The target is a HEAT repeat domain-containing protein from Nostocales: MLQLAPTDSVAIVASFLFDPKEQICELAALTLGESRLEEAFDLLRNCWQQTRNVELRGTLLLAIGMLRQDKAIDYLISIVAQGKDIDAKDAIAALAIYREDRELWQRVDQASKQRANQ

The starting binder is a 124-residue nanobody: EVQLVESGGGLVQPGGSLRLSCAASGRIPNIGFMGWYRQAPGKGRELVAGIFVSLGVTGYADSVKGRFTISRDNAKNTLYLQMNSLRPEDTAVYYCAFDGPRDGSGLGEFYDYWGQGTLVTVSS

Here is the predicted structure of the unmutated complex.
């Protein structure tokens, strides 16, 4: 996707995560997720932590899952274990692309059991 | 300052094709987003397709994926929307718009410019 200097391209797309038009924000988030660039995780996570828009929050978690990075997967699993109910549901949905990975899904199931005991 | 003028709308039968054009006058900033939006009667305006200026990265609404293609001709300073396999529910006024950050800081102010719109009617 990005054959330009990745840092410059990522920063340009990431600036649109804060566009007042929600649809542009969502497109920017999905573009960052599809890029799988290392820098995209922090940008997506920071936006997710700041926005109160429920629809955009779900799209941001989906984009985080699309990165296919260990730190992104770990972050989503932590939300399954300790996040608010709606965020945990969205994180599970974002992890669905990995559902055939049995070891990962055991981690997801364990995280879900942890939230029930807390 | 950017002025946007859409053209190419019209009446077409279901299954047909149209190509919309959005001619930009003035300088388009290096950092921006150009998009096609549509508004059907009684509905809100929705983003159909967009492109991040300078990067050429495009995106589409789910309802038009595989049928519509956005493209840009930098030499002519023109944005295009190729619409294939048109359906009656694609009937709307189509608008071209540009969004840009007011500064690079990300502190929240964006500006936009809109065209006047072009009507697309898909009917037997």
């Amino acid at each position: 996707m990005l054959q330009l200097a990745p840092t410059d391209s990522v920063a340009i797309v990431a600036s649109f995560l804060f566009d007042p038009k929600e649809q542009i924000c969502e497109l920017a988030a999905l573009t960052l997720g599809e890029s799988r660039l290392e820098e995209a995780f922090d940008l997506l996570r920071n936006c997710w932590q700041q926005t109160r828009n429920v629809e955009l929050r779900g799209t941001l978690l989906l984009a985080i899952g699309m990165l296919r990075q260990d730190k992104a997967i770990d972050y989503l699993i932590s939300i399954v274990a300790q996040g608010k109910d709606i965020d945990a549901k969205d994180a599970i949905a974002a992890l669905a692309i990995y559902r055939e990975d049995r070891e990962l899904w055991q981690r997801v199931d364990q995280a879900s059991k942890q939230r029930a005991n807390q | 300052e950017v002025q946007l003028v859409e053209s190419g709308g019209g009446l077409v039968q279901p299954g047909g094709s149209l190509r919309l054009s959005c001619a930009a006058s003035g300088r388009i900033p290096n950092i921006g987003f150009m998009g096609w939006y549509r508004q059907a009667p009684g509905k809100g305006r929705e983003l159909v397709a967009g492109i991040f200026v300078s990067l050429g990265v495009t995106g589409y609404a789910d309802s038009v994926k595989g049928r519509f293609t956005i493209s840009r001709d930098n030499a002519k300073n023109t944005l295009y929307l190729q619409m294939n396999s048109l359906r009656p529910e694609d009937t709307a006024v189509y608008y071209c718009a540009f969004d840009g950050p007011r500064d690079g800081s990300g502190l929240g102010e964006f500006y936009d410019y809109w065209g006047q719109g072009t009507l697309v009617t898909v009917s037997s």

The site is a largely hydrophobic helical surface, including the target's Ile12, Val13, Phe16, Ile24, Leu27 and Ala28, beside a charged loop of Asp19, Pro20 and Lys21. The binder is numbered sequentially along its chain, without an antibody scheme. Its CDR1 and CDR2 loops cover the helices, CDR3 reaches the charged loop, and the framework meets target Lys21 and Gln23. All structures and binding changes here are computed, and none is measured.

The first trial applies p.Gly32Pro/p.Phe52Tyr to the starting design, and the call is that predicted binding is sharply down. Beforehand, binder Gly32 grazes target Phe16, while binder Phe52 rests against target Phe16, Leu27 and Ala28. The variant cannot be placed reliably, so there are no new contacts to read. Proline restricts the backbone and tyrosine adds a polar hydroxyl, but this pair cannot separate their effects.

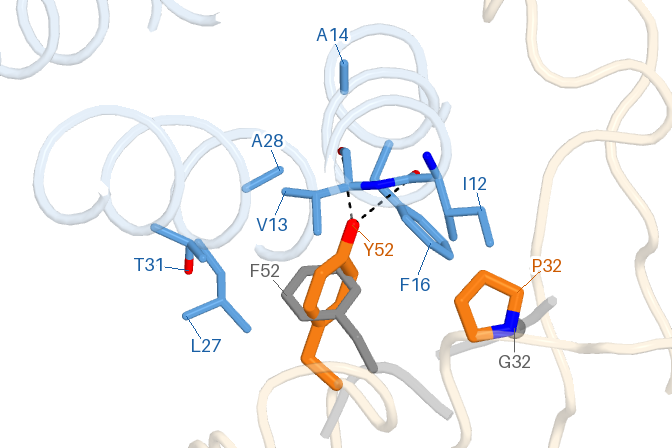
Binder p.Gly32Pro/p.Phe52Tyr near target Phe16, Leu27 and Ala28, with old side chains in gray, new ones in orange and target residues in blue. Each close-up shows one of several predicted models, with close polar atoms joined by dashes; the text counts only contacts that most of the models share.

The consequence of p.Leu55Phe/p.Asp99Ser is greatly weakened predicted binding. Binder Leu55 in CDR2 originally touches target Ser9. Binder Asp99 in CDR3 lies against target Ile24 and forms a salt bridge with Lys21, despite the like charge of Asp19 nearby. Added bulk at one position or lost charge at the other could explain why no dependable complex emerges.

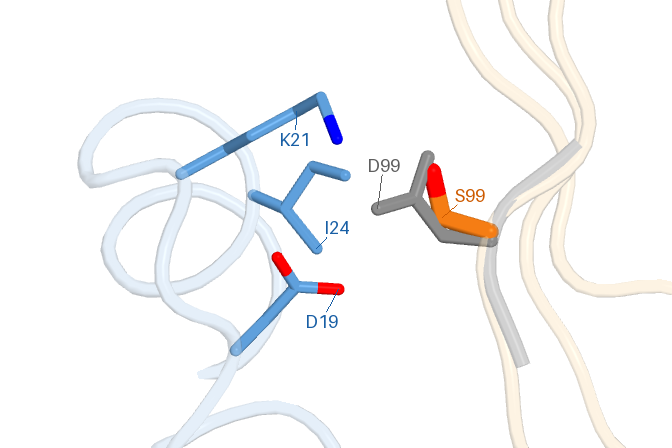
Binder p.Asp99Ser, overlaid on the earlier pose, with target Asp19, Lys21 and Ile24.

With p.Phe52Tyr alone, the binder is expected to bind far less readily. Its placement is again uncertain, so this substitution is damaging even without the proline. The phenylalanine ring sits among target Phe16, Leu27 and Ala28, whose side chains offer no hydrogen-bond partner. A hydroxyl there would probably give up water without compensation, or simply lack room.

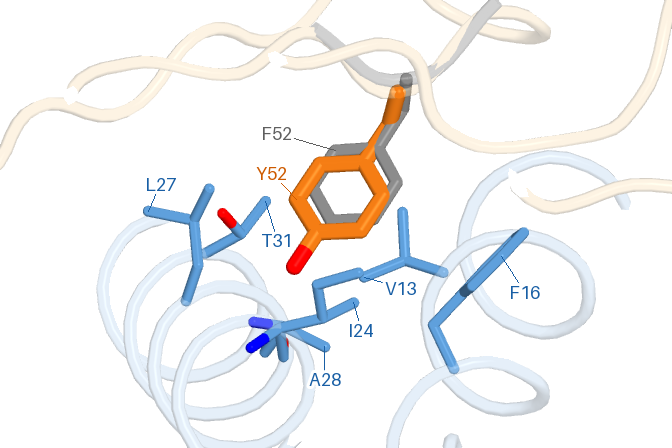
Binder p.Phe52Tyr, overlaid on the earlier pose, with target Val13, Phe16, Leu27 and Ala28.

The binder carrying p.Leu55Val outperforms the starting design in predicted binding. Valine keeps the contact with target Ser9 and adds Ile12. In the framework, binder Arg45 gains a backbone hydrogen bond to target Gln23, and binder Leu47 reaches target Ile24 and Leu27. Binder Tyr37 and Phe52 let go of target Lys21 and Leu27, respectively, and binder Asp99 is no longer close to target Asp19. The shorter side chain may let the whole nanobody settle more comfortably. This becomes the best design so far.

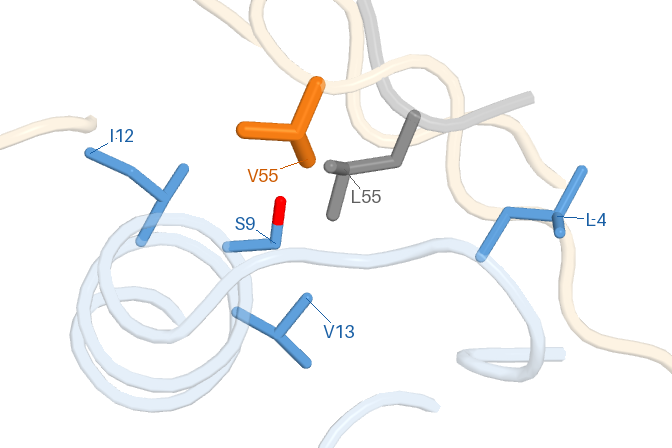
Binder p.Leu55Val beside target Ser9, Ile12 and Val13.

Upon p.Phe33Leu/p.Asp103Asn, the complex is predicted to form less readily. Leucine at binder position 33, in CDR1, meets the same target residues as phenylalanine: Phe16, Ile24 and Leu27. Binder position 103 loses a marginal contact with target Ser15, and neighboring Arg102 loses the packing on target Phe16 and salt bridge to Asp19 that it has in the Val55 design. A smaller hydrophobic surface or a rearranged CDR3 could be responsible.

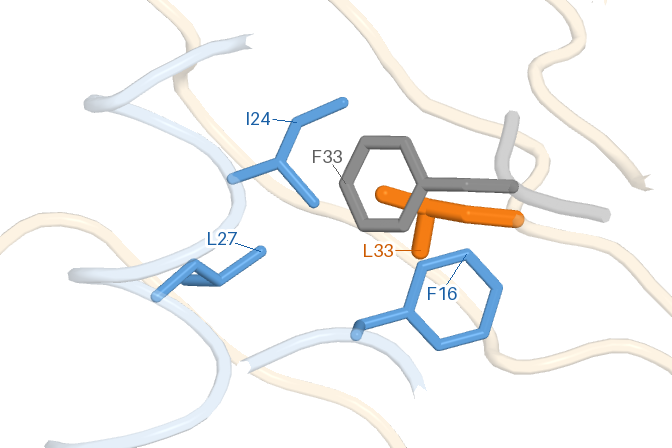
Binder p.Phe33Leu beside target Phe16, Ile24 and Leu27.

Consider p.Phe33Tyr, which badly hurts predicted binding. Where phenylalanine lies against target Phe16, Ile24 and Leu27, tyrosine yields no trustworthy arrangement. As at binder position 52, the likely lesson is that a ring facing nonpolar side chains cannot always accept a hydroxyl, however conservative the change looks in a sequence.

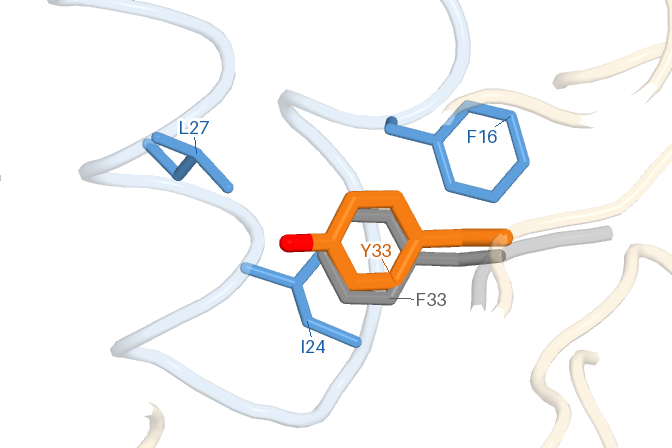
Binder p.Phe33Tyr beside target Phe16, Ile24 and Leu27.

For p.Gly32Arg/p.Asp99Leu, the call is that computed binding is far down. The pair puts a long cationic side chain where glycine skims target Phe16, and removes the carboxylate paired with target Lys21. Leucine might suit nearby target Ile24, but it cannot make a salt bridge. With no reliable structure, neither substitution can be singled out.

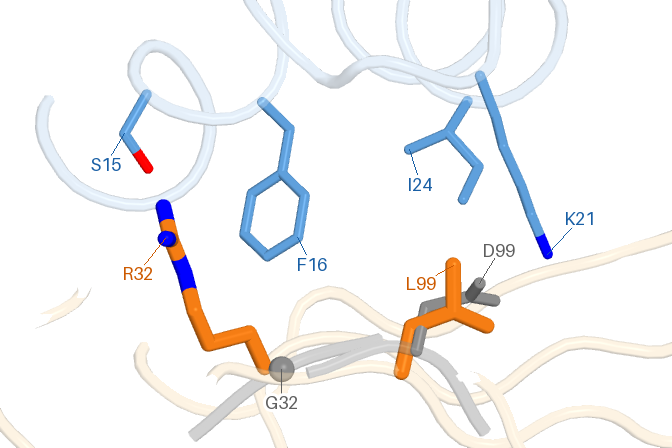
Binder p.Gly32Arg/p.Asp99Leu, overlaid on the earlier pose, with target Ser15, Phe16, Lys21 and Ile24.

The result of p.Ile28Phe/p.Phe52Leu is much weaker modelled binding. Binder Ile28 in CDR1 has no consistent target contact, whereas Phe52 in the best design so far meets target Val13, Phe16 and Ala28. The variant finds no convincing position. Loss of the ring at 52 is the natural suspect, although an indirect effect from CDR1 remains possible.

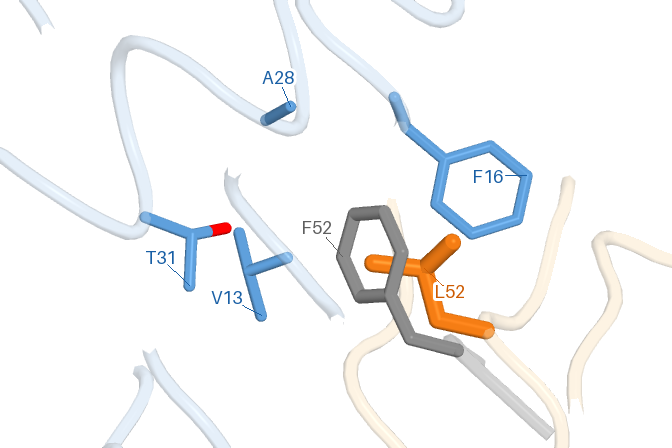
Binder p.Phe52Leu beside target Val13, Phe16, Ala28 and Thr31.

Given p.Phe52Val/p.Val57Ser, the binder is predicted to engage the target much less readily. Both substitutions strip hydrophobic surface from CDR2: the ring over target Val13, Phe16 and Ala28, and the valine against target Leu2 and Val13. The new geometry is unresolved, but smaller or more polar side chains would plausibly cover this patch poorly.

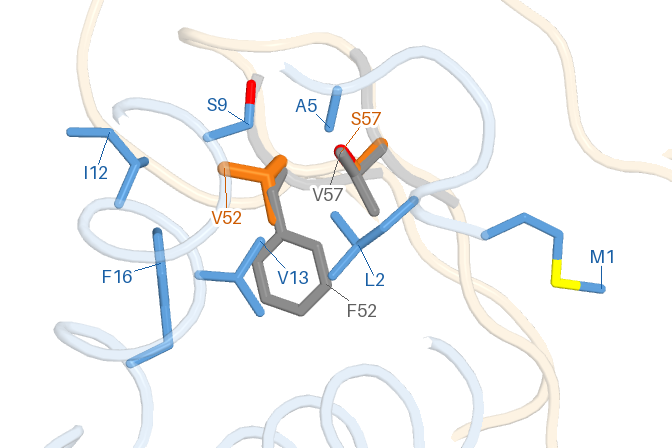
Binder p.Phe52Val/p.Val57Ser, overlaid on the earlier pose, with target Leu2, Val13 and Phe16.

The binder carrying p.Asp99Asn falls far short of the best design so far in predicted binding. Asparagine still lies against target Lys21 and Ile24, but the salt bridge to Lys21 is gone. Binder Arg102 also loses its hold on target Phe16 and Asp19. Because the side chain stays about the same size, the result suggests that its charge matters, perhaps for organizing CDR3 as well as attracting the lysine.

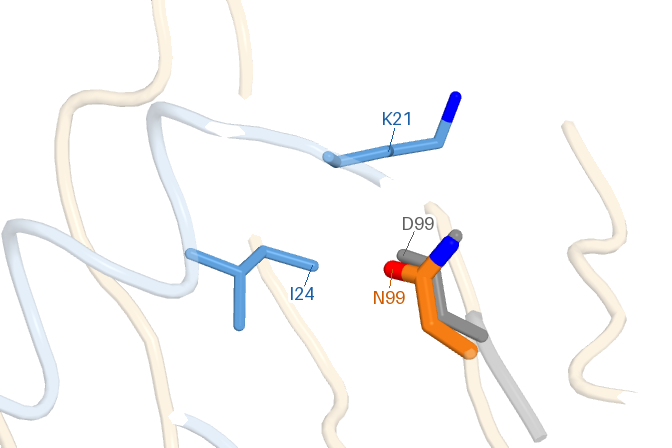
Binder p.Asp99Asn beside target Lys21 and Ile24.

Upon p.Ser54Glu, the modelled complex forms more readily. Serine at this CDR2 position hardly reaches target Ile12, while glutamate rests against it, presumably through the methylene groups of its longer side chain. Meanwhile, binder Asp99 loses its salt bridge to target Lys21 and approaches Asp19, and binder Arg102 leaves target Phe16. The contacts thus explain the gain only partly, and they caution against attributing the value of Asp99 to its bridge alone. Glu54 is carried forward with Val55.

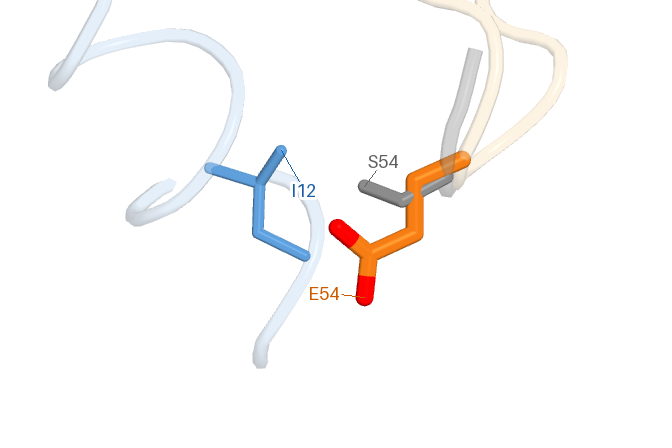
Binder p.Ser54Glu beside target Ile12.

Now take p.Phe52Leu by itself, which severely hurts predicted binding. Leucine retains target Val13 and Phe16 but loses Ala28, and the nanobody shifts. Binder Arg45 loses its hydrogen bond to target Gln23, and binder Leu47 comes away from target Ile24 and Leu27. New contacts, including a restored bridge from binder Asp99 to target Lys21, do not compensate. The ring seems to help seat the whole binder in a way that hydrophobicity alone does not.

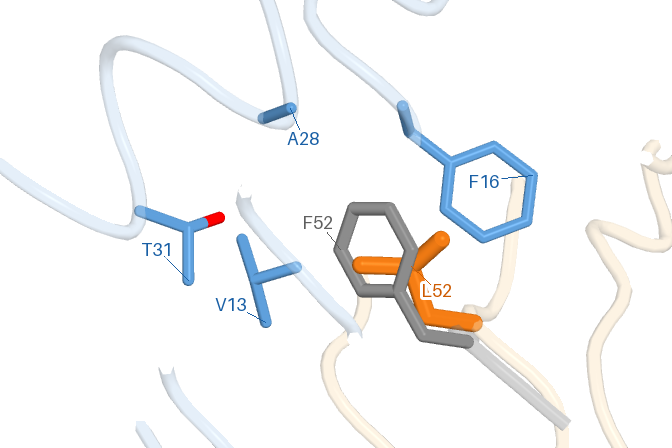
Binder p.Phe52Leu with target Val13, Phe16, Ala28 and Thr31.

The call for p.Gly32Ile/p.Glu109Tyr is that predicted binding is up. Isoleucine turns glycine's glancing approach to target Phe16 into real packing. Binder position 109, in CDR3, has no persistent target contact before or after. Binder Asp99 regains its bridge to target Lys21 while leaving Asp19 and Ile24, and binder Phe110 also meets that lysine. Better coverage of Phe16 is an appealing explanation, but removing a charge from CDR3 could help indirectly. Both substitutions join the best design so far.

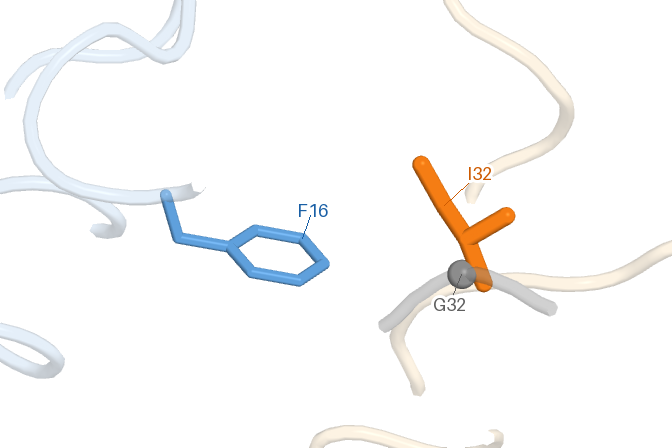
Binder p.Gly32Ile beside target Phe16.

The consequence of p.Val55Ile is a large loss of predicted binding. Valine fits against target Ser9 and Ile12, whereas the isoleucine variant has no well-defined placement. Both side chains are hydrophobic and branch at the beta carbon, so the extra carbon probably exceeds the space available.

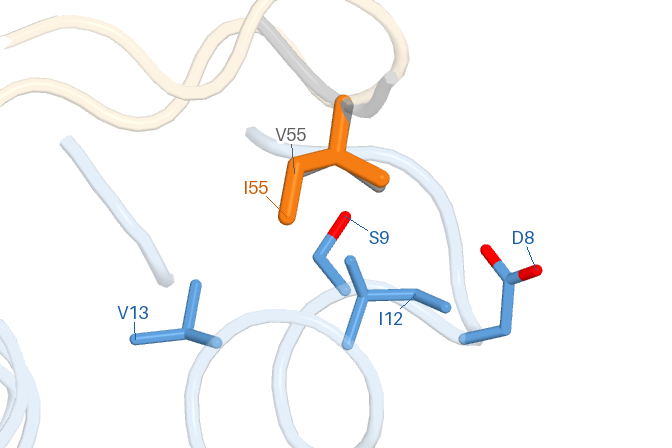
Binder p.Val55Ile, overlaid on the earlier pose, with target Asp8, Ser9, Ile12 and Val13.

With p.Phe52Trp/p.Arg102Ala, the binder is expected to bind far less readily. Tryptophan touches the same target residues that phenylalanine now does: Val13, Phe16, Leu27, Ala28 and Thr31. Alanine gives up arginine's salt bridge to target Asp19 and its contact with Pro20. Binder Phe33, Glu54 and Asp99 also lose packing against target Phe16, Ile12 and Lys21, respectively. The larger ring may displace its neighbors, but its effect cannot be separated from the loss of arginine.

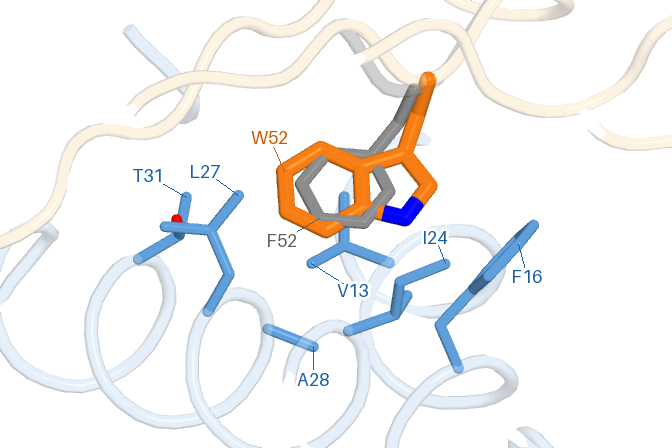
Binder p.Phe52Trp among target Val13, Phe16, Leu27, Ala28 and Thr31.

The binder carrying p.Phe110Tyr roughly matches the best design so far in predicted binding. Either ring at this CDR3 position lies against target Pro20 and Lys21. Beside this charged loop the hydroxyl can probably remain in water, unlike at binder positions 33 and 52. With no clear gain, Phe110 stays.

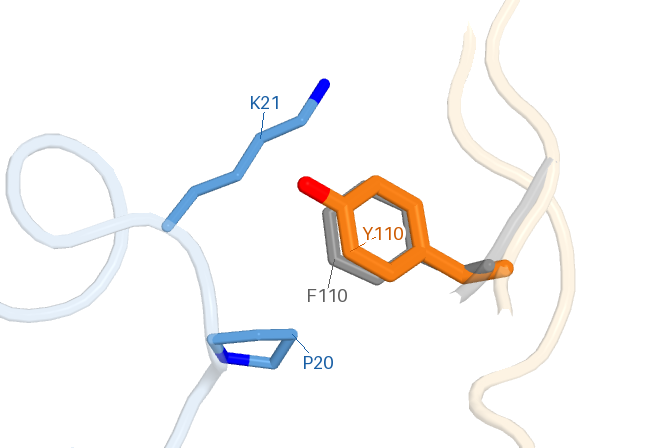
Binder p.Phe110Tyr beside target Pro20 and Lys21.

Upon p.Val55Leu, the complex is predicted to form much less readily. Valine's packing against target Ser9 and Ile12 gives way to an uncertain arrangement, consistent with a preference for a small side chain. The starting design does accommodate leucine here, so the intervening substitutions may have made the extra bulk harder to tolerate. Val55 is kept.

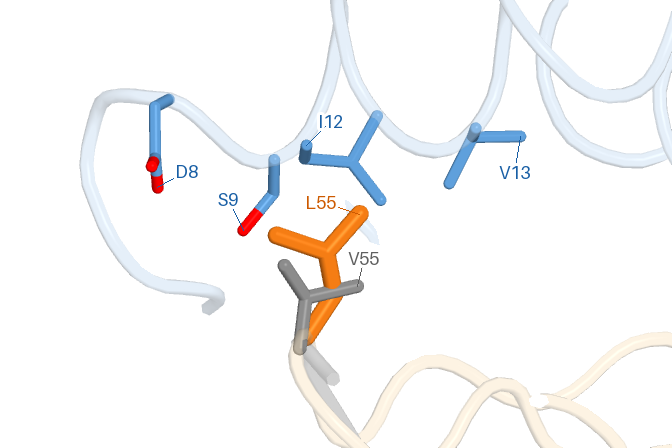
Binder p.Val55Leu, overlaid on the earlier pose, with target Asp8, Ser9, Ile12 and Val13.

The best design overall carries p.Gly32Ile/p.Ser54Glu/p.Leu55Val/p.Glu109Tyr. Its interface is confidently modelled, and its predicted binding is far better than that of the starting design.

Its sequence is: EVQLVESGGGLVQPGGSLRLSCAASGRIPNIIFMGWYRQAPGKGRELVAGIFVEVGVTGYADSVKGRFTISRDNAKNTLYLQMNSLRPEDTAVYYCAFDGPRDGSGLGYFYDYWGQGTLVTVSS

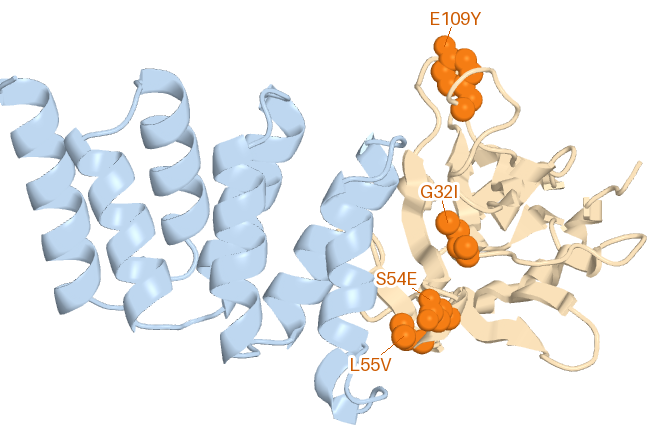
The whole final complex, with the target in pale blue, the binder in pale orange and the side chains changed by p.Gly32Ile/p.Ser54Glu/p.Leu55Val/p.Glu109Tyr as orange spheres.

Against this target, the predictions favor a closely fitted hydrophobic cover over Phe16 and its helical neighbors, built on phenylalanines at binder positions 33 and 52. Around it they favor compact valine at 55 and the longer reach of glutamate at 54, both against target Ile12. Binder Ile32 and Tyr109 are supported as a pair. The favored interface also retains binder Val57 against target Leu2 and Val13. It includes framework contacts that no trial tests directly: backbone hydrogen bonds from binder Arg45 and Leu47 to target Gln23, and a salt bridge from binder Lys65 to target Glu34.

At the charged loop, the predictions favor complementary charges, with binder Asp99 and Asp112 facing target Lys21 and binder Arg102 facing target Asp19, although only Asp99 is tested alone. Either phenylalanine or tyrosine serves at binder position 110. The binder changes they argue against are tyrosine at 33 or 52, leucine at 52, side chains larger than valine at 55, and loss of the negative charge at 99.